Student: What is the target, and where does the antibody sit?

Tutor: It is a cupin from Bacillaceae, possibly one domain of the protein. The site spans several strands and nearby loops.

Student: Here is the target sequence: MNIFKLTGKHITHYHSNVHSFPLALTRDAAHIQLMTLQKGNKIGLHRATTPQRLYCVSGLLEVRNESSIELVKPYHCVQWEQGELHETIALEDAQLIVIETNSFH

And the starting antibody Fv: VH: EVQLQQSGAELVKPGASVKLSCTASGFDITDYPMHWVKQRPEQGLEWIGRIVAIIGDTKYDPKFQGKATITADTSSNTAYLQLSSLTSEDTAVYYCARLNVIAYWGQGTTLTVSS VL: DIVLTQSQKFMSTSVGDRVSVTCKASQNDGGPVAWYQQKPGQSPKALIYSYSKRHSGVPDRFTGSGSGTDFTLTISNVQSEDLAEYFCQQRNFDGVTFGGGTKLEIK

Folding the sequences together gives this model.
Amino acid sequence: MNIFKLTGKHITHYHSNVHSFPLALTRDAAHIQLMTLQKGNKIGLHRATTPQRLYCVSGLLEVRNESSIELVKPYHCVQWEQGELHETIALEDAQLIVIETNSFH
Amino acid sequence: EVQLQQSGAELVKPGASVKLSCTASGFDITDYPMHWVKQRPEQGLEWIGRIVAIIGDTKYDPKFQGKATITADTSSNTAYLQLSSLTSEDTAVYYCARLNVIAYWGQGTTLTVSS
Amino acid sequence: DIVLTQSQKFMSTSVGDRVSVTCKASQNDGGPVAWYQQKPGQSPKALIYSYSKRHSGVPDRFTGSGSGTDFTLTISNVQSEDLAEYFCQQRNFDGVTFGGGTKLEIK
């Protein structure tokens, strides 16, 4: 289980003024979901069928595998490997993005 | 270096309340849950509860519901344990701790409840 | 709720021996297990986290093992400074549980 902060980019091309937070580059098909999770509710304990990234957009999450339990704040990502047992709980009403693929760069 | 510095020993009368403090250095208490633990001789370590300071979210062991109140002041990087309606059963050493992955413990605060 | 049982409250051993401190959880999948050493008059010191990983500066004579509901702290080549009480701990989303402790006496 690996948790990291998203790196933002300031985009000025084409007279833009926007902050971009790249999520992933994939080589194969990806399953991508926007999810909402109310305080106290869970994504219940199960094994990842592929490598998986879960991004906290808003709110606050707590995540685990078999060996650790960690907070996931907004603009942070947790990555689980294929077969890894994992669970997520919302400590505060949360919006999150989940990306599942065999081919994260 | 990570350190948890706790407030000094307290001698209080039954029925009173007390507020113990734990100031963190070497990390931000908004990044990790802050825990409180009670230790009496012969009773071992008893988890009281924890706070997730960034949102003020608390959880308590059922034995401490109504007895303990955990708060935090993020601007001072300090967690607090308030104990109410004190009795002789509350006489103990109280520890604050960070228990995520690598654990750090404060030095402990001795509370004595005596008539 | 999860209960952690350390069935041996007191153990006596000699310098150079190998001892095993046991910890049994009442339920499976209760979360990661840690071990702490507490010397007389001191706060607990972290030894092991995530079942078997040693904390920085912990001698490799301390080994954590186990899975499911049965966990063990093994101390190989016991030293006189290992005189302490040893606690297991388990943590999950609902909270933290400690074992009752095992006091190790060195002869």

Tutor: Numbering runs sequentially along each chain. H: and L: mark the antibody's heavy and light chains; unprefixed residues are the target's. Every structure and effect comes from a computer model of the interface, not from measurement. Each trial modifies the incumbent, the best design so far.

Student: The first trial is Y to R at position L:51. The tyrosine hydrogen-bonds to E66's backbone.

Tutor: That is expected to help, and it becomes the incumbent. The arginine only grazes E66, but L:D29 gains a salt bridge with R64, so the benefit may be indirect.

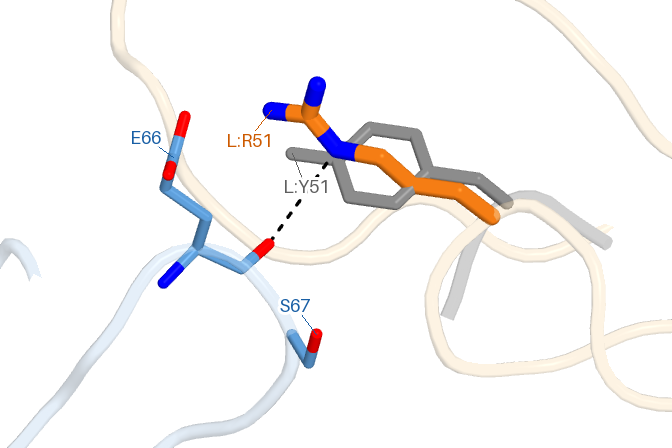
Y to R at position L:51 near E66 and S67, with the old side chain gray, the new orange and target residues blue. In every panel, a dashed line is a polar contact in that particular model; only those that persist from model to model count as bonds in the text.

Student: What about G to E at position L:31 with F to L at position L:93? The glycine brushes R64 and E66; the phenylalanine lies against E62, V63, R64, I69, E87, T88 and I89.

Tutor: The pair is expected to hurt badly. No reliable binding arrangement emerges, so neither mutation can be singled out.

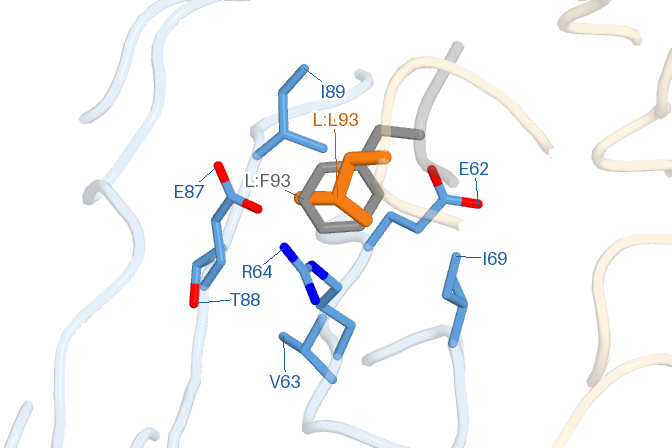
F to L at position L:93, with E62, R64, I69 and I89.

Student: And V to M at position H:52 with R to N at position L:51? The valine touches L71 and L91; the arginine skims E66.

Tutor: Expect these to hurt greatly. The antibody cannot be placed with confidence, leaving no contacts to explain why.

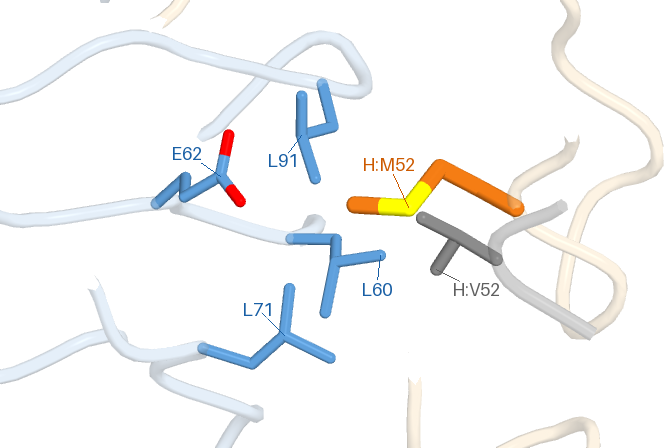
V to M at position H:52, with L71 and L91.

Student: Take V to P at position H:52, again beside those leucines, with S to R at position L:50, where serine touches S67 and hydrogen-bonds to its backbone.

Tutor: This is expected to hurt severely. Proline keeps L91 but loses L71, and arginine touches S67 without the hydrogen bond. Either loss could matter, despite a new salt bridge from H:R50 to E62.

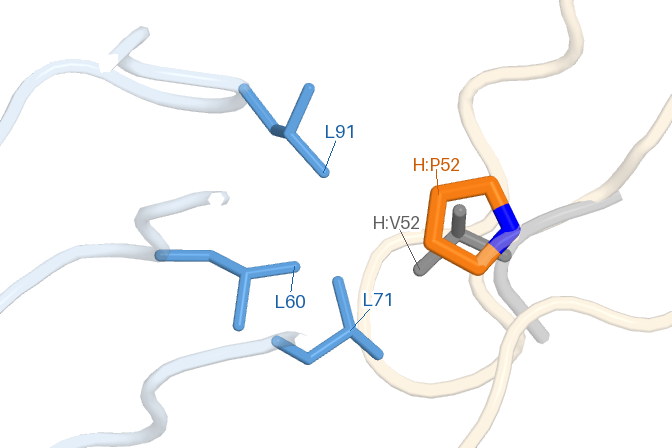
V to P at position H:52, with L60, L71 and L91.

Student: How about D to Y at position H:31? The aspartate forms a salt bridge with K73.

Tutor: It is expected to hurt. Tyrosine rests against K73, and H:T30 gains a hydrogen bond to that lysine. The lost charge or the added bulk could be responsible.

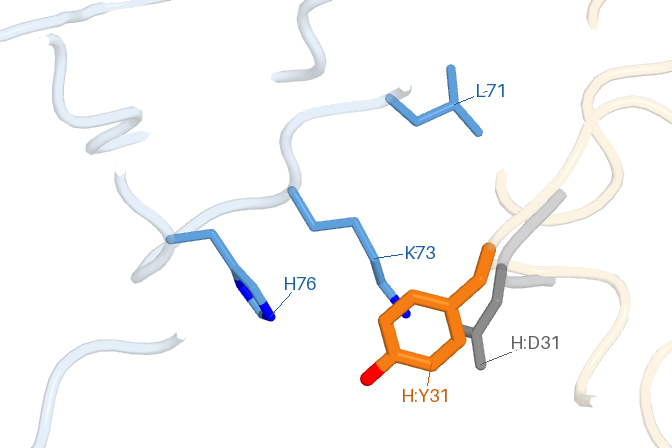
D to Y at position H:31, with L71, K73 and H76.

Student: And F to M at position L:93 alone, on that broad patch around I69?

Tutor: The mutation is expected to hurt. Methionine retains E62, V63, R64 and I89 but loses I69, E87 and T88. A flat ring probably covers these strands better than a thin, flexible chain.

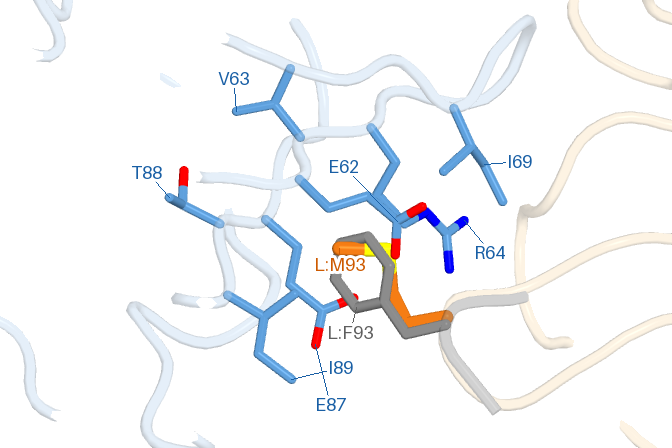
F to M at position L:93, with I69, E87, T88 and I89.

Student: Next are I to Y at position H:54 and G to N at position L:30. The isoleucine now scarcely reaches L60 and K73; the glycine makes a backbone hydrogen bond with R64.

Tutor: Together they are expected to help, and both carry forward. Tyrosine lies against L60, K73 and P74, while asparagine keeps the hydrogen bond and adds L45 and L85. Wider coverage, from either or both, may outweigh losing L:D29's salt bridge.

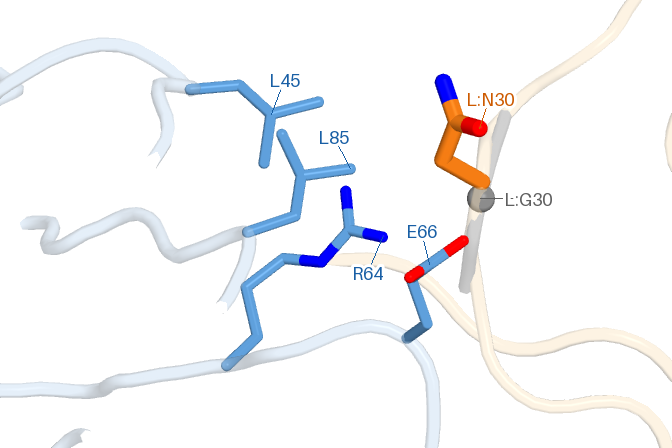
G to N at position L:30, with L45, R64 and L85.

Student: Consider I to P at position H:55, N to K at position H:100 and F to Y at position L:93. The isoleucine touches L60, L91 and E92, the asparagine hydrogen-bonds to E70 and I69's backbone, and the phenylalanine covers its patch.

Tutor: These are expected to hurt heavily, and no dependable complex is predicted. With several anchors altered together, the cause stays open.

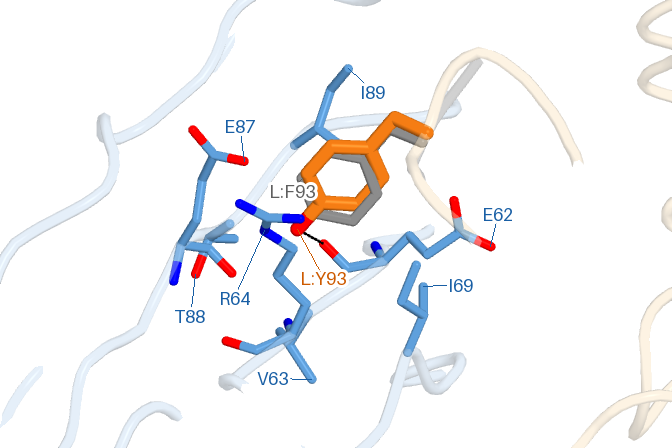
F to Y at position L:93, with E62, R64, I69 and I89.

Student: What of P to G at position H:33, Y to M at position H:54 and G to R at position L:31? The proline touches L71, the tyrosine L60, K73 and P74, and the glycine brushes R64 and E66.

Tutor: Expect the set to hurt a great deal. Glycine hardly reaches L71, methionine loses P74, and arginine adds little. L:P32 also trades I69 for E66. Thinner hydrophobic contact is a plausible cause.

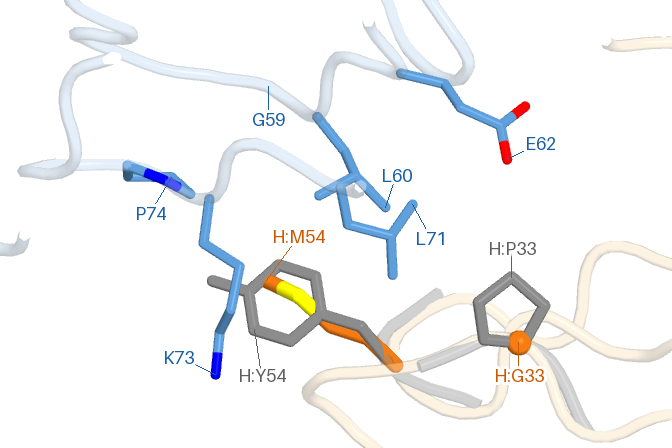
Y to M at position H:54 and P to G at position H:33, with L60, L71, K73 and P74.

Student: Now P to I at position H:33, R to Y at position L:51 and R to Q at position L:91. The old residues meet L71, E66 faintly, and I69, respectively.

Tutor: The combination is expected to help and becomes the incumbent. Isoleucine touches E62 as well as L71, tyrosine skims E66, and glutamine keeps I69. L:P32 gains E66, and L:S50's hydrogen bond moves from S67's backbone to its side chain. Isoleucine may fill space better, but its share cannot be separated.

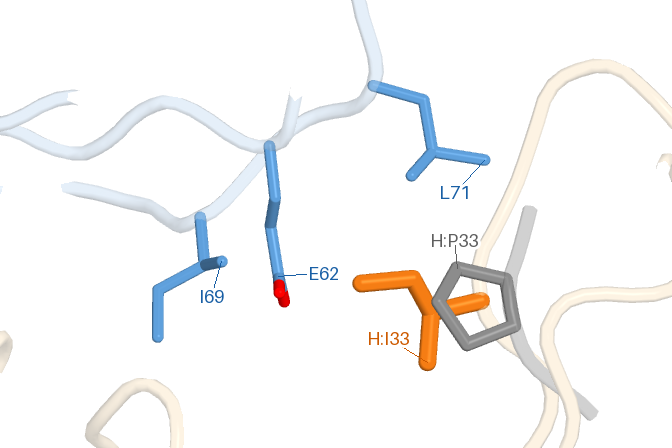
P to I at position H:33, with E62, I69 and L71.

Student: What about D to G at position H:31, paired until now with K73, and N to S at position H:100, which bonds to I69's backbone and E70?

Tutor: They are expected to make little difference, so the incumbent stays. Glycine loses the salt bridge, and serine keeps only the E70 hydrogen bond. The lost links seem dispensable here, so tyrosine's bulk may have been the trouble at H:31.

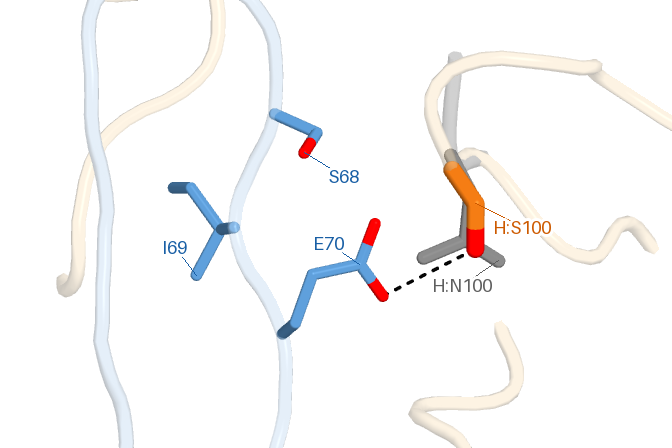
N to S at position H:100, with S68, I69 and E70.

Student: And P to K at position L:32? The proline sits against E66, S67 and S68.

Tutor: That is expected to hurt. Lysine touches E66 and bonds to it backbone to backbone, but leaves both serines. L:S50's fit against S67 loosens too. Compact, rigid proline probably suits this loop better.

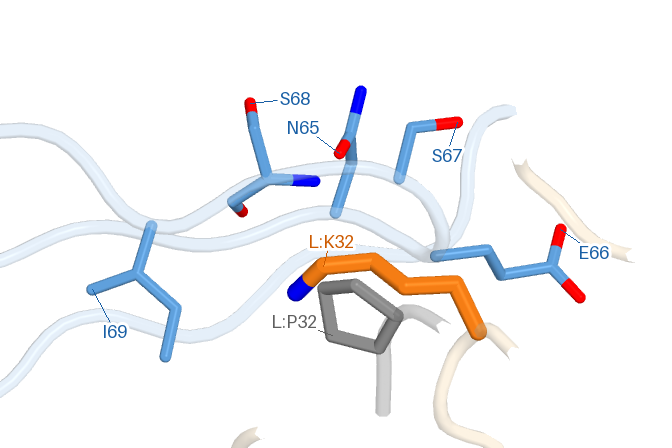
P to K at position L:32, with E66, S67 and S68.

Student: Take N to V at position H:100, N to F at position L:30 and F to M at position L:93. The asparagines hold I69 and E70, and R64 and L85, respectively; the phenylalanine spans its patch.

Tutor: They are expected to hurt sharply. Valine touches E70 without hydrogen bonds, and methionine loses I69 and T88. L:F30 keeps its predecessor's contacts and adds L45. Methionine already hurts alone; leaving E70 without its partner may compound that.

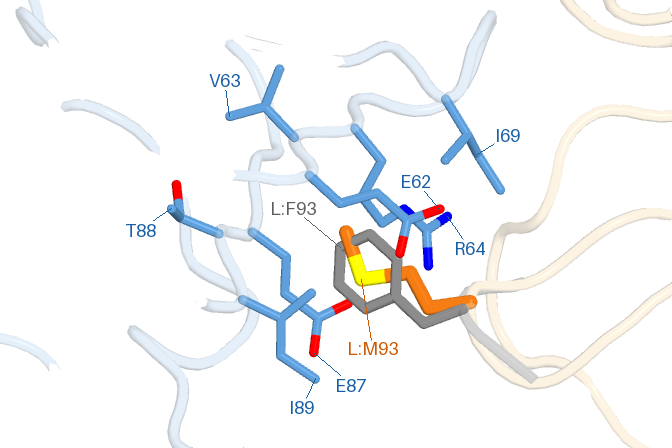
F to M at position L:93, with R64, I69, T88 and I89.

Student: How about I to Y at position H:55, which touches L60, L91 and E92, with Y to K at position L:51, which grazes E66?

Tutor: Expect that to hurt. Lysine gains a salt bridge with E66, but the new tyrosine loses L91, L:Q91 leaves I69, and H:D57 approaches the like-charged E92. Lost packing and repulsion may outweigh the added attraction.

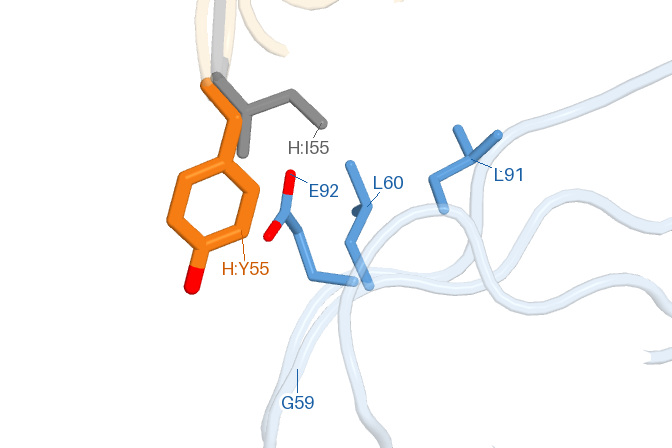
I to Y at position H:55, with L60, L91 and E92.

Student: And N to K at position L:92, which barely meets I69, with F to I at position L:93, on its broad patch?

Tutor: These are expected to hurt greatly. Lysine adds no real contact, and isoleucine keeps only E62, R64 and I89. L:N30's hydrogen bond to R64 and L:Q91's contact with I69 vanish. Losing the ring plausibly contributes.

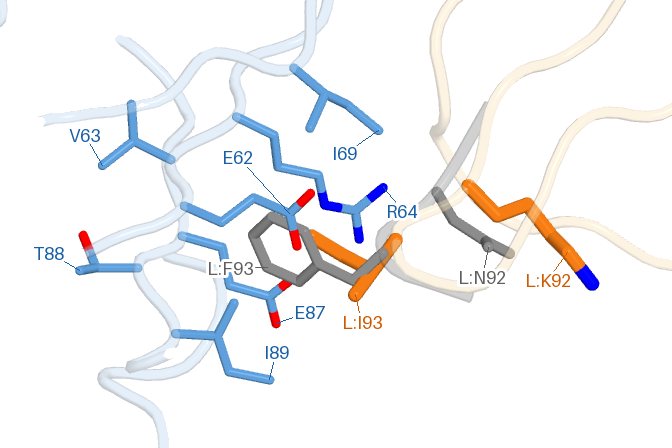
F to I at position L:93 and N to K at position L:92, with E62, R64, I69 and I89.

Student: Which design comes out best?

Tutor: The incumbent from the tenth trial, with a confidently predicted interface far better than the start's. It carries H:I33, H:Y54, L:N30 and L:Q91, with L:51 back to tyrosine.

Its sequence is: VH: EVQLQQSGAELVKPGASVKLSCTASGFDITDYIMHWVKQRPEQGLEWIGRIVAYIGDTKYDPKFQGKATITADTSSNTAYLQLSSLTSEDTAVYYCARLNVIAYWGQGTTLTVSS VL: DIVLTQSQKFMSTSVGDRVSVTCKASQNDNGPVAWYQQKPGQSPKALIYSYSKRHSGVPDRFTGSGSGTDFTLTISNVQSEDLAEYFCQQQNFDGVTFGGGTKLEIK

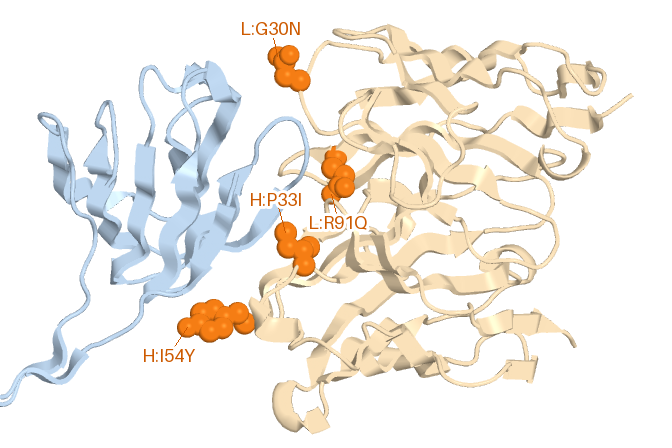
The final complex, target pale blue and antibody pale orange, with side chains that differ from the start as orange spheres.

Student: What does this target want from a binder?

Tutor: The predictions favor phenylalanine at L:93 across the strands around I69 and I89, and proline at L:32 against the E66 to S68 loop. They favor branched hydrophobic side chains at H:33, H:52 and H:55 over L60, L71 and L91, tyrosine at H:54 reaching P74, and small polar groups at H:100 for E70 and L:50 for S67. Asparagine at L:30 fits near R64 and L85. Many of these preferences rest on combined mutations. Avoid replacing the L:93 ring, putting tyrosine at H:31 or lysine at L:32, and trading hydrophobic contact for salt bridges.